The patch of target that this binder covers is mostly one face of a β-sheet, with nearby loops and part of a helix. Greasy and aromatic side chains make up much of it, but acidic, basic and polar residues are mixed in, so a binder has to offer both oily surface and well-placed polar groups. The target is a YubB ferredoxin-like domain-containing protein from Serratia, and the sequence shown may be only one domain of it. The binder is a small helical protein. All structures and binding effects described here are a model's computed guesses, presumably reasonable ones, and none has been measured.

Target sequence: MPNWCANRIIVTGKPEQLTAVTDFARDEGEVSFFNEADVDVTAFEGTVQIDFDTRWAPPECADIRALSKQFSCHVIHTFSESGEGFCGYHVYACGECIDSASDDLEWSEERDEYGYARVVGPEYVLGNVPNYGG

Starting binder sequence: SSSEELEELLDKLYAFLEENDDFDGIDIDSVDVRPRRAEEIETDEDINRVVVILQRLIMRIFRNGIDSEASQRLLAALNRALAALVDVRIERQ

Folding the sequences together gives this model.
């Protein structure tokens, strides 16, 4: 059984580009990194959020970079894997990675009613992934 | 032009942020957005710097929760600015 890496892609661009990305995410679920688990697409005005899980690790940077180039869009990709305790983000602009970070997950000292510590950092991962993986 | 559209969008974004300066704990002054006007965007590096700033604001909005009307209006403004930056990048090529 793999550790699951949780991923969120936030895509911004022109409306026609966002429609094309949405169609790609829904049609390509069997062919690419979107097909490892259910893909959850949420649309906002001018933005599309795509949540998905991958086995062990986030998708290769080249795959997300190619998506941002193909659809001429800006992409934030945030990921978290709590089994190995890592997270990160990459920002892509029309086929180029222009910002990135990779860090260990930070854990609370306090535990919930089930004995689990919660993720408390780094700040960029909080609220920017669908879950923290594991 | 794309540069004129971008300047108008950035002006609207700054006006919105000024009206909502305590928006969900976002410290707008901690991001270097205010001094970046459209006419100061001359290179691909300048474009990328603005994109990174706007994307980090988007990440902060998501951290604070995007269920309020104010959050969604800010997100829409940021997205319009980001879309205009695609056009500026293309025009420079």
């Amino acid at each position: 059984m793999p550790n699951w890496c949780a991923n969120r892609i936030i895509v911004t661009g022109k409306p026609e580009q966002l429609t094309a990305v949405t169609d790609f995410a829904r049609d390509e679920g069997e062919v690419s990194f979107f097909n490892e688990a259910d893909v959850d697409v949420t649309a906002f005005e001018g933005t599309v959020q795509i949540d998905f899980d991958t086995r062990w690790a986030p998708p290769e940077c080249a795959d997300i970079r190619a998506l941002s180039k193909q659809f001429s869009c800006h992409v934030i990709h945030t990921f978290s894997e709590s089994g190995e305790g890592f997270c990160g983000y990459h920002v892509y602009a029309c086929g180029e990675c222009i910002d990135s970070a990779s860090d260990d997950l930070e854990w609370s000292e306090e535990r919930d009613e089930y004995g689990y510590a919660r993720v408390v950092g780094p700040e960029y991962v909080l609220g920017n992934v669908p879950n923290y993986g594991g | 032009s794309s540069s004129e559209e971008l300047e108008e969008l950035l002006d609207k974004l700054y006006a919105f942020l000024e009206e909502n300066d305590d928006f969900d704990g976002i410290d707008i002054d901690s991001v270097d957005v205010r001094p970046r006007r459209a006419e100061e965007i001359e290179t691909d590096e300048d474009i990328n710097r603005v994109v990174v700033i706007l994307q980090r604001l988007i990440m902060r909005i998501f951290r604070n929760g995007i269920d309020s009307e104010a959050s969604q209006r800010l997100l829409a403004a940021l997205n319009r600015a980001l879309a205009a930056l695609v056009d500026v990048r293309i025009e420079r090529q």

Two binder helices do the work. Along helix 2, the binder's V51, V52, Q55, I58 and M59 lie against the target's strand residues, including H74, I76, V91 and I98, while F62 covers the target's I10 and F44. Salt bridges join the binder's R56 to the target's D99 and the binder's R63 to the target's E123. In the loop after helix 2, the binder's I66 rests on the target's F44. In helix 3, the binder's N79 hydrogen-bonds around the target's E45, G46 and T47, R80 pairs with the target's E45, L82 covers T12 and H74, and D87 pairs with K14. This starting design is the first template. Each variant below is compared with the template of the moment, which changes only when a variant improves on it.

### Variant 1: R63->L and I66->T

Both substitutions fall near the end of helix 2. The binder's R63 packs on the target's E123 and L126 and forms a salt bridge with E123; I66, in the following loop, packs on the target's F44. The pair is predicted to destabilize the complex severely, so the template stays. The model no longer settles on a binding position it trusts, which means no new contacts can be read for L63 or T66. One possible reason is that threonine, smaller and more polar than isoleucine, is a poorer partner for F44, but the two changes cannot be separated here.

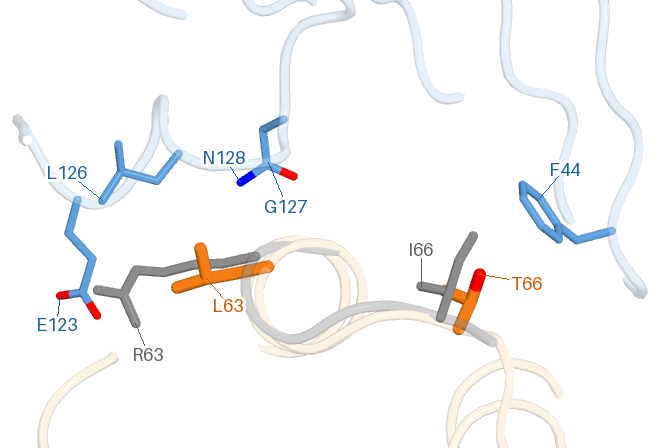
Close-up of R63->L and I66->T with the target's F44, E123, L126, G127 and N128; the old side chains are gray, the new ones orange and the target's residues blue. Throughout, dashed lines are the polar contacts of just the one model drawn; the text follows the consensus of the predictions, so the two can differ.

### Variant 2: A83->T and R89->N

These substitutions are in helix 3. The binder's A83 only grazes the target's G13 and K14, while R89 packs on the target's C94. The variant ranks far lower than the template, which is kept. T83 makes a firmer contact with K14, but N89 has no steady contact with the target. The binder's N79 also shifts, gaining a hydrogen bond to the backbone of G13 and losing those to T47 and the backbone of E45. The shorter N89 may simply fail to reach C94, though the A83 change could matter as well.

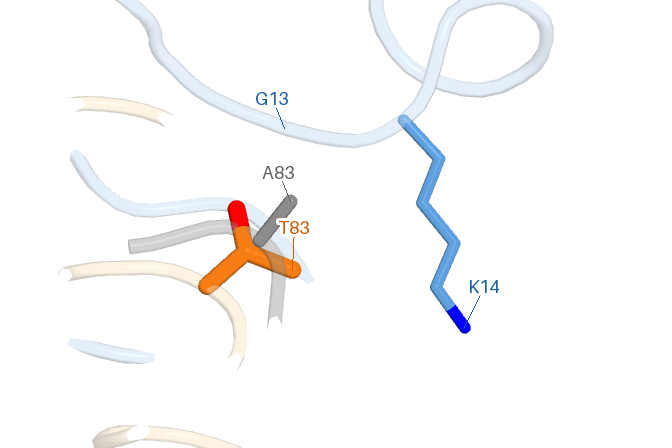
Close-up of A83->T with the target's G13 and K14.

### Variant 3: Q55->M and I90->E

The binder's Q55, in the middle of helix 2, packs on the target's I76 and V91. I90, near the end of helix 3, has no steady contact with the target. With both changed, the binder is expected to be a stronger one, and this variant becomes the new template. M55 keeps I76 and V91 and adds the target's H74 and V75; the binder's M59 now also packs on Y124. E90 lightly touches K14 and S72. A likely reason is that methionine's oily side chain suits this greasy stretch better than polar glutamine, but the share due to E90 is unknown.

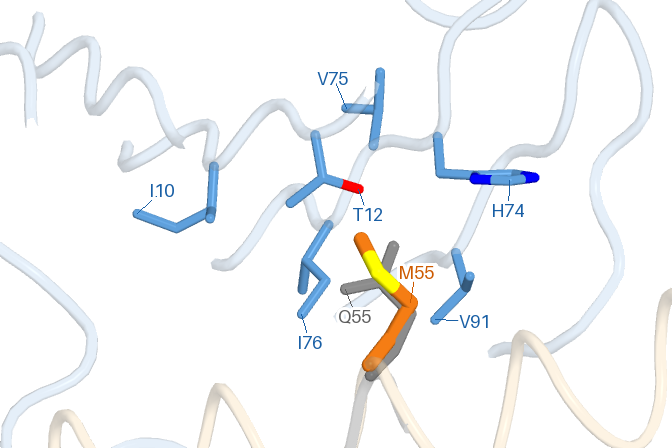
Close-up of Q55->M with the target's I10, T12, H74, V75, I76 and V91.

### Variant 4: R63->A and V86->I

R63 still holds the target's E123 by a salt bridge and packs on L126. The binder's V86, in helix 3, lightly touches the target's K14, S72 and H74. Changing both is predicted to be neutral, and the template is unchanged. A63 gives up the salt bridge and only brushes L126, G127 and N128, whereas I86 packs more firmly on K14 and H74. The binder's L75 loses its contact with F44. The larger I86 may make up for some of what A63 gives away, though this pair cannot prove it.

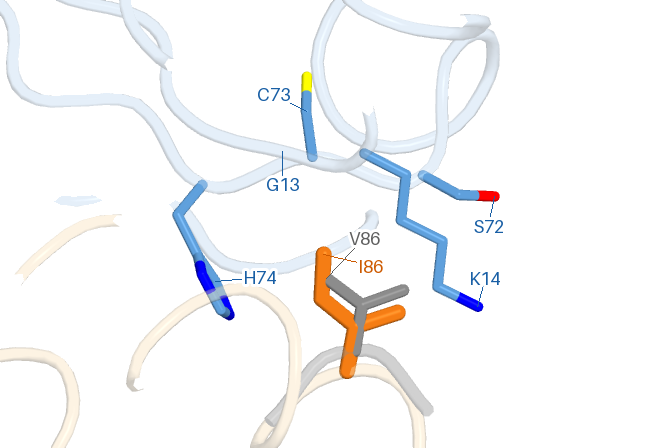
Close-up of V86->I with the target's G13, K14, S72, C73 and H74.

### Variant 5: V86->H

The same helix 3 position is now changed alone, from the valine that lightly touches the target's K14, S72 and H74. By the model, this variant is about as likely to bind as the template, which stays in place. H86 packs on S72 and hydrogen-bonds to its backbone, while the binder's M59 loses its contact with N128. The new polar contact may be offset by that loss. Either way, the position appears to accept a polar ring.

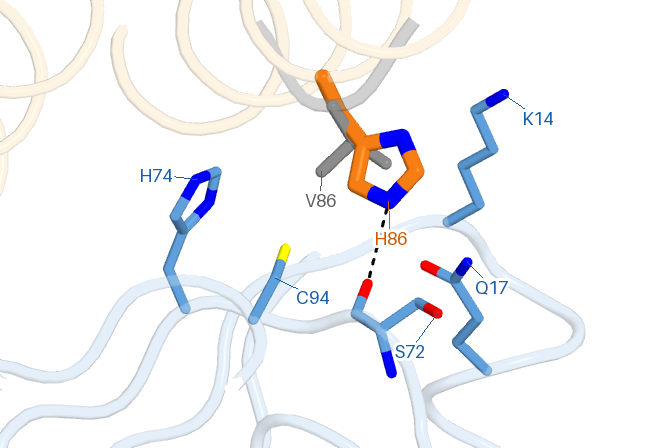
Close-up of V86->H with the target's K14, Q17, S72, H74 and C94.

### Variant 6: F62->W and I66->D

The binder's F62, late in helix 2, packs on the target's I10 and F44, and I66 packs on F44 from the loop. Together, these substitutions are predicted to be deleterious, and the template is retained. W62 stays on I10, reaches R8 and hydrogen-bonds to Q49, but no longer packs on F44. D66 has no steady contact, and the binder's L75 leaves F44 too. A charged aspartate is probably a poor replacement for an oily side chain beside F44, although the tryptophan may share the blame.

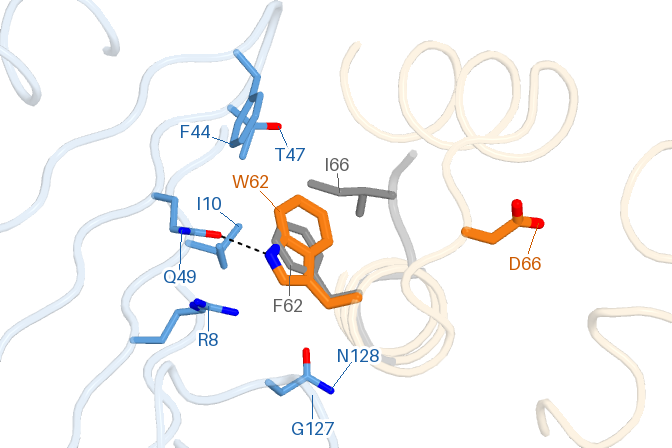
Close-up of F62->W and I66->D with the target's R8, I10, F44, T47, Q49, G127 and N128.

### Variant 7: R63->L and D87->N

R63 forms its salt bridge with the target's E123 and packs on L126, while the binder's D87, in helix 3, has a salt bridge with the target's K14. Replacing both leaves the ranking essentially level, so the template carries on. L63 still packs on E123 and L126, and N87 replaces the salt bridge with a hydrogen bond to K14. The binder's F62 loses F44. Retained packing and a remaining polar link may explain why losing two charge pairs costs so little. The result also suggests that R63->L alone did not cause the collapse of the first variant.

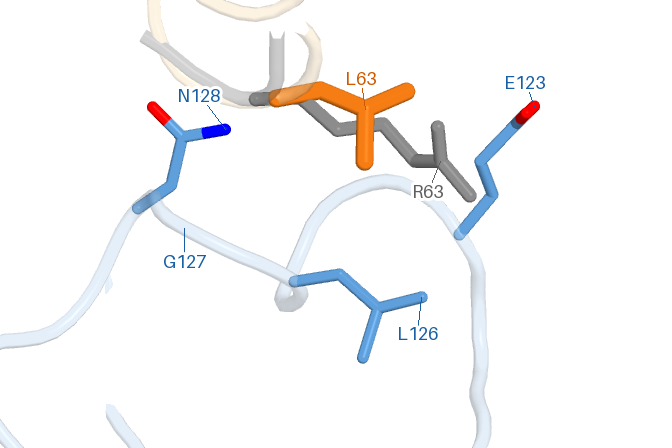
Close-up of R63->L with the target's E123, L126, G127 and N128.

### Variant 8: R60->I and F62->I

The binder's R60 makes a salt bridge with the target's E123, and F62 packs on I10 and F44. No real change in binding is predicted for this pair, and the template remains the reference. I60 has no steady target contact, but I62 still covers both I10 and F44. Elsewhere the exchange is mixed: M55 gains T12 and V52 gains V91, while R56 gives up its salt bridge with D99 and M59 gives up Y89 and Y124. An oily side chain at 62 seems able to keep the greasy contact without an aromatic ring.

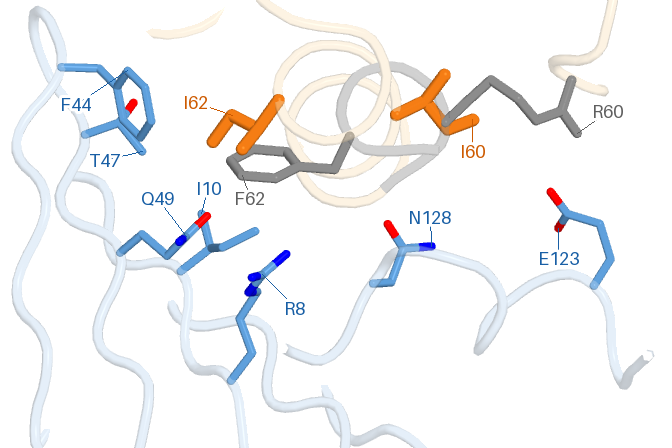
Close-up of F62->I and R60->I with the target's R8, I10, F44, T47, Q49, E123 and N128.

### Variant 9: P35->E and L85->F

The binder's P35 sits in a loop with no steady target contact, and L85, in helix 3, barely touches the target's H74. The variant ranks level with the template, which is not replaced. E35 still makes no steady contact, and F85 still only grazes H74. The likely reason is plain: neither residue has much of a role at the interface, before or after.

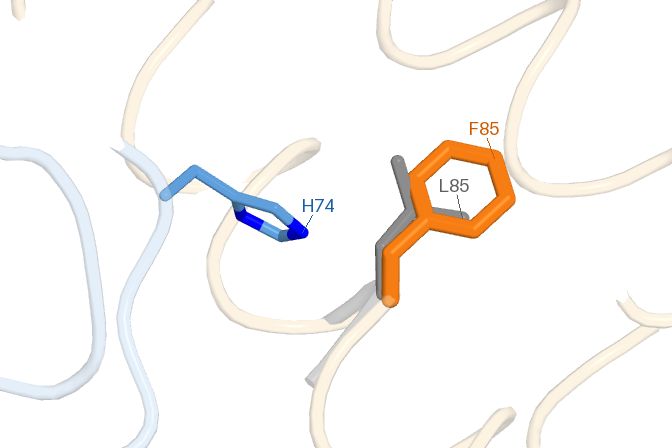
Close-up of L85->F with the target's H74.

### Variant 10: R56->F and D87->T

In helix 2, the binder's R56 hydrogen-bonds to the target's Y89 and forms a salt bridge with D99. In helix 3, D87 pairs with the target's K14. The model expects this double substitution to be neutral, and the template holds. F56 packs on I76 and Y89, while T87 has no steady contact. M59 loses Y89 and its backbone hydrogen bond to N128 but gains I10; M55 gains T12 and V52 gains V91. New oily and aromatic packing may balance the lost charge pairs.

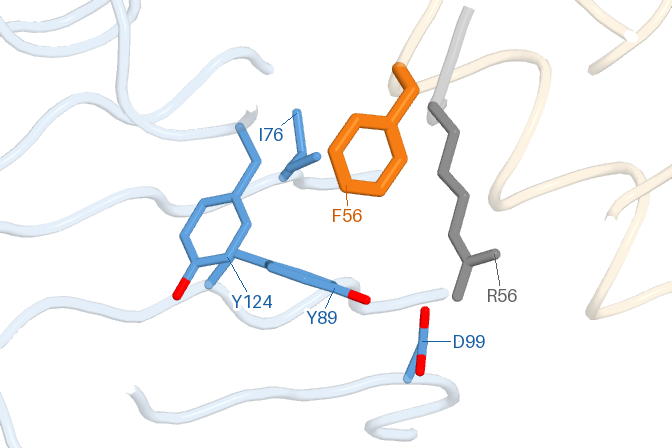
Close-up of R56->F with the target's I76, Y89, D99 and Y124.

### Variant 11: V51->Y and F62->Y

The binder's V51 packs on the target's H74 and I98 from helix 2, and F62 packs on I10 and F44. This pair is expected to be a weaker binder, so the template is kept. Y51 retains its contacts, adds A93 and hydrogen-bonds to H74. Y62 keeps I10 but not F44. The binder's R89 gains a salt bridge with E96, while M59 loses N128 and N79 loses its hydrogen bond to the backbone of G46. These mixed contacts do not clearly explain the drop.

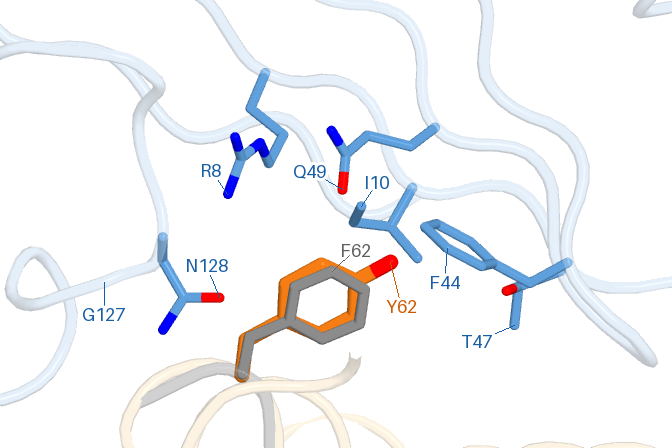
Close-up of F62->Y with the target's R8, I10, F44, T47, Q49, G127 and N128.

### Variant 12: F62->Y

Here F62, which packs on the target's I10 and F44, is changed alone. The substitution is predicted to be beneficial, and the variant becomes the new template. Y62 stays on I10 and hydrogen-bonds to Q49, although both it and L75 lose F44. Tyrosine probably helps by combining an aromatic ring with a polar group that can satisfy Q49. Since the preceding variant differs only by also carrying V51->Y, that extra tyrosine appears to be harmful in this setting.

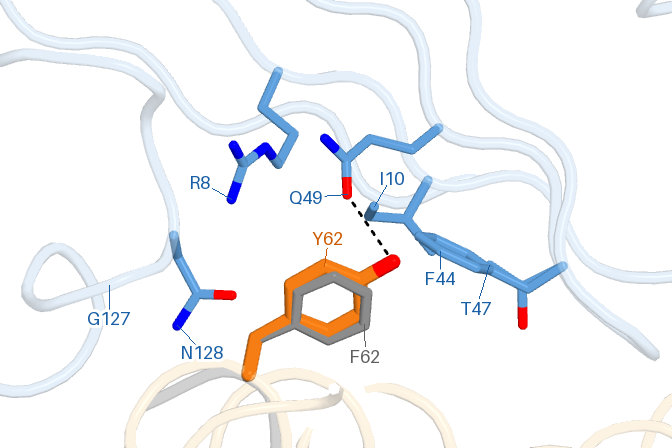
Close-up of F62->Y, made alone, with the target's R8, I10, F44, T47, Q49, G127 and N128.

### Variant 13: A83->I and V86->I

Both residues are in helix 3: the binder's A83 packs on the target's G13 and K14, and V86 lightly touches K14, S72 and H74. Enlarging both is predicted to make no real difference, so the template does not change. I83 keeps the same contacts and I86 packs on H74. Y62 switches its hydrogen bond from Q49 to T47, and N79 loses its bond to the backbone of G46. Extra oily bulk may be offset by these polar changes.

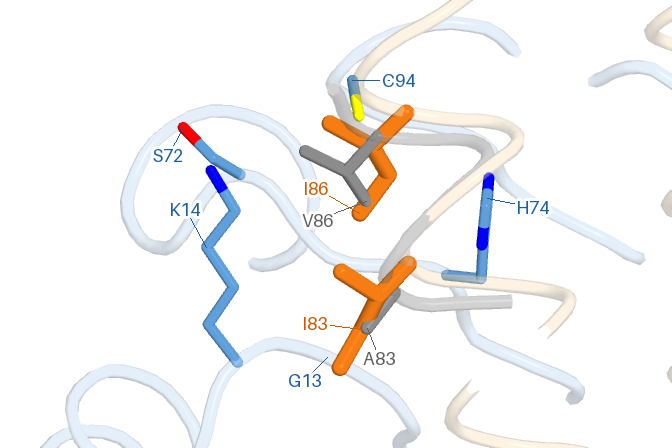
Close-up of V86->I and A83->I with the target's G13, K14, S72, H74 and C94.

### Variant 14: R63->K

The binder's R63 packs on the target's E123 and L126 and forms a salt bridge with E123. Its replacement by lysine ranks about equal, and the template stays. K63 reproduces all of those contacts, and the binder's I58 now packs on I76. The shared positive charge is the likely reason the swap is so quiet.

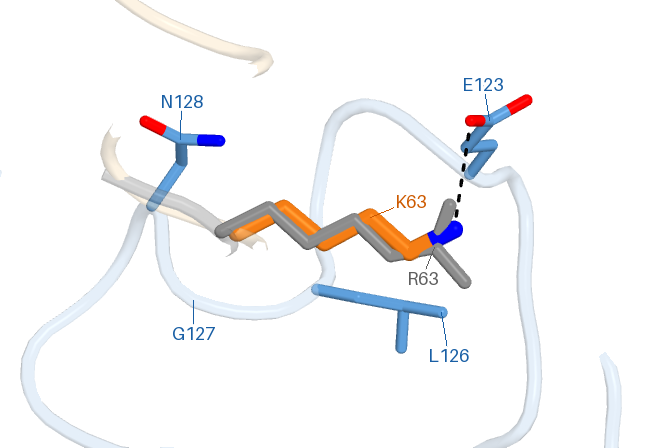
Close-up of R63->K with the target's E123, L126, G127 and N128.

### Variant 15: R56->E and L75->K

R56 hydrogen-bonds to the target's Y89 and forms a salt bridge with D99; the binder's L75, in helix 3, has no steady target contact in this template. The double substitution is less likely to bind, by the model, and the template is preserved. Neither E56 nor K75 makes a steady contact. M55 loses V91, M59 loses Y89 and I66 loses F44. Placing a negative charge near acidic D99 is a plausible cause, but K75 may contribute.

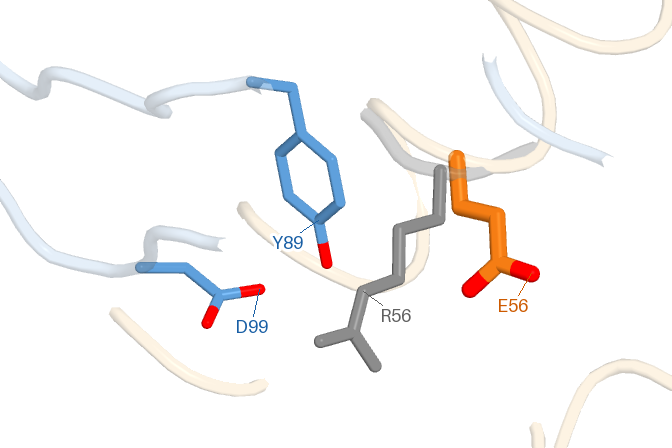
Close-up of R56->E with the target's Y89 and D99.

### Variant 16: V52->I and L82->V

The binder's V52 packs on the target's I98 and D99 from helix 2. L82, in helix 3, packs on T12 and H74, with a backbone hydrogen bond to H74. Changing both is predicted to be strongly deleterious, and the template survives. I52 keeps its contacts, but V82 loses T12 and the backbone hydrogen bond. R80 also loses its salt bridge with E45, and R89 loses C94. The smaller valine may fill the space by T12 less well, though V52->I is not cleared.

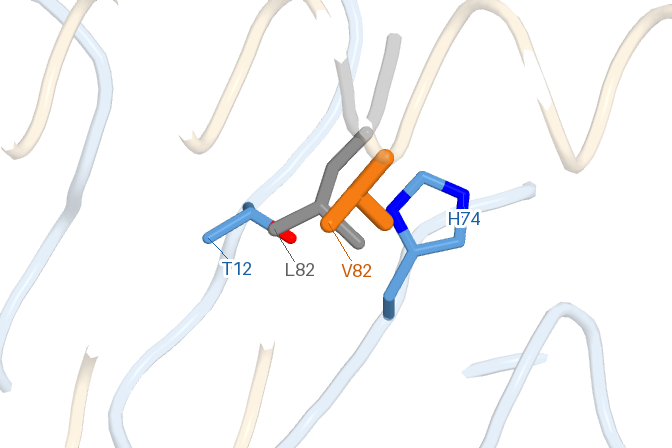
Close-up of L82->V with the target's T12 and H74.

### The best design

The best design is the template set by F62->Y, which also carries Q55->M and I90->E. It is predicted to be a far stronger binder than the starting design, and the model places its interface with confidence.

Final binder sequence: SSSEELEELLDKLYAFLEENDDFDGIDIDSVDVRPRRAEEIETDEDINRVVVILMRLIMRIYRNGIDSEASQRLLAALNRALAALVDVREERQ

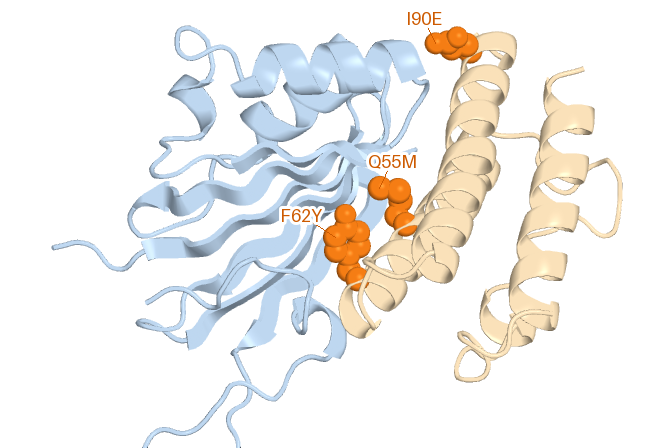
The whole final complex, with the target in pale blue, the binder in pale orange and the side chains that differ from the start as orange spheres.

### What this target wants from a binder

The predictions favor an oily helix 2 with selected polar contacts. At binder position 55, methionine suits the target's H74, V75, I76 and V91, though its benefit was seen only together with I90->E. At 62, tyrosine is the clearest choice: it covers I10 and can bond to Q49. Isoleucine appears tolerable there, while tryptophan remains unresolved. Valine at 51 is worth keeping, since adding tyrosine there turned a gain into a loss.

Near F44, an oily residue at 66 looks prudent; threonine and aspartate both appeared in poorer variants, but never alone. In helix 3, leucine at 82 and arginine at 89 also deserve caution, because changes there accompanied large losses, again with partners.

Charge matters unevenly. At 56, arginine fits D99 and phenylalanine seems tolerated, but glutamate is best avoided. At 63, lysine works as well as arginine, and even alanine or leucine passed in some pairs. Positions 86 and 87 also look forgiving. The predictions therefore favor protecting the oily contacts first, matching polar groups where they can be satisfied, and not assuming that every salt bridge is essential.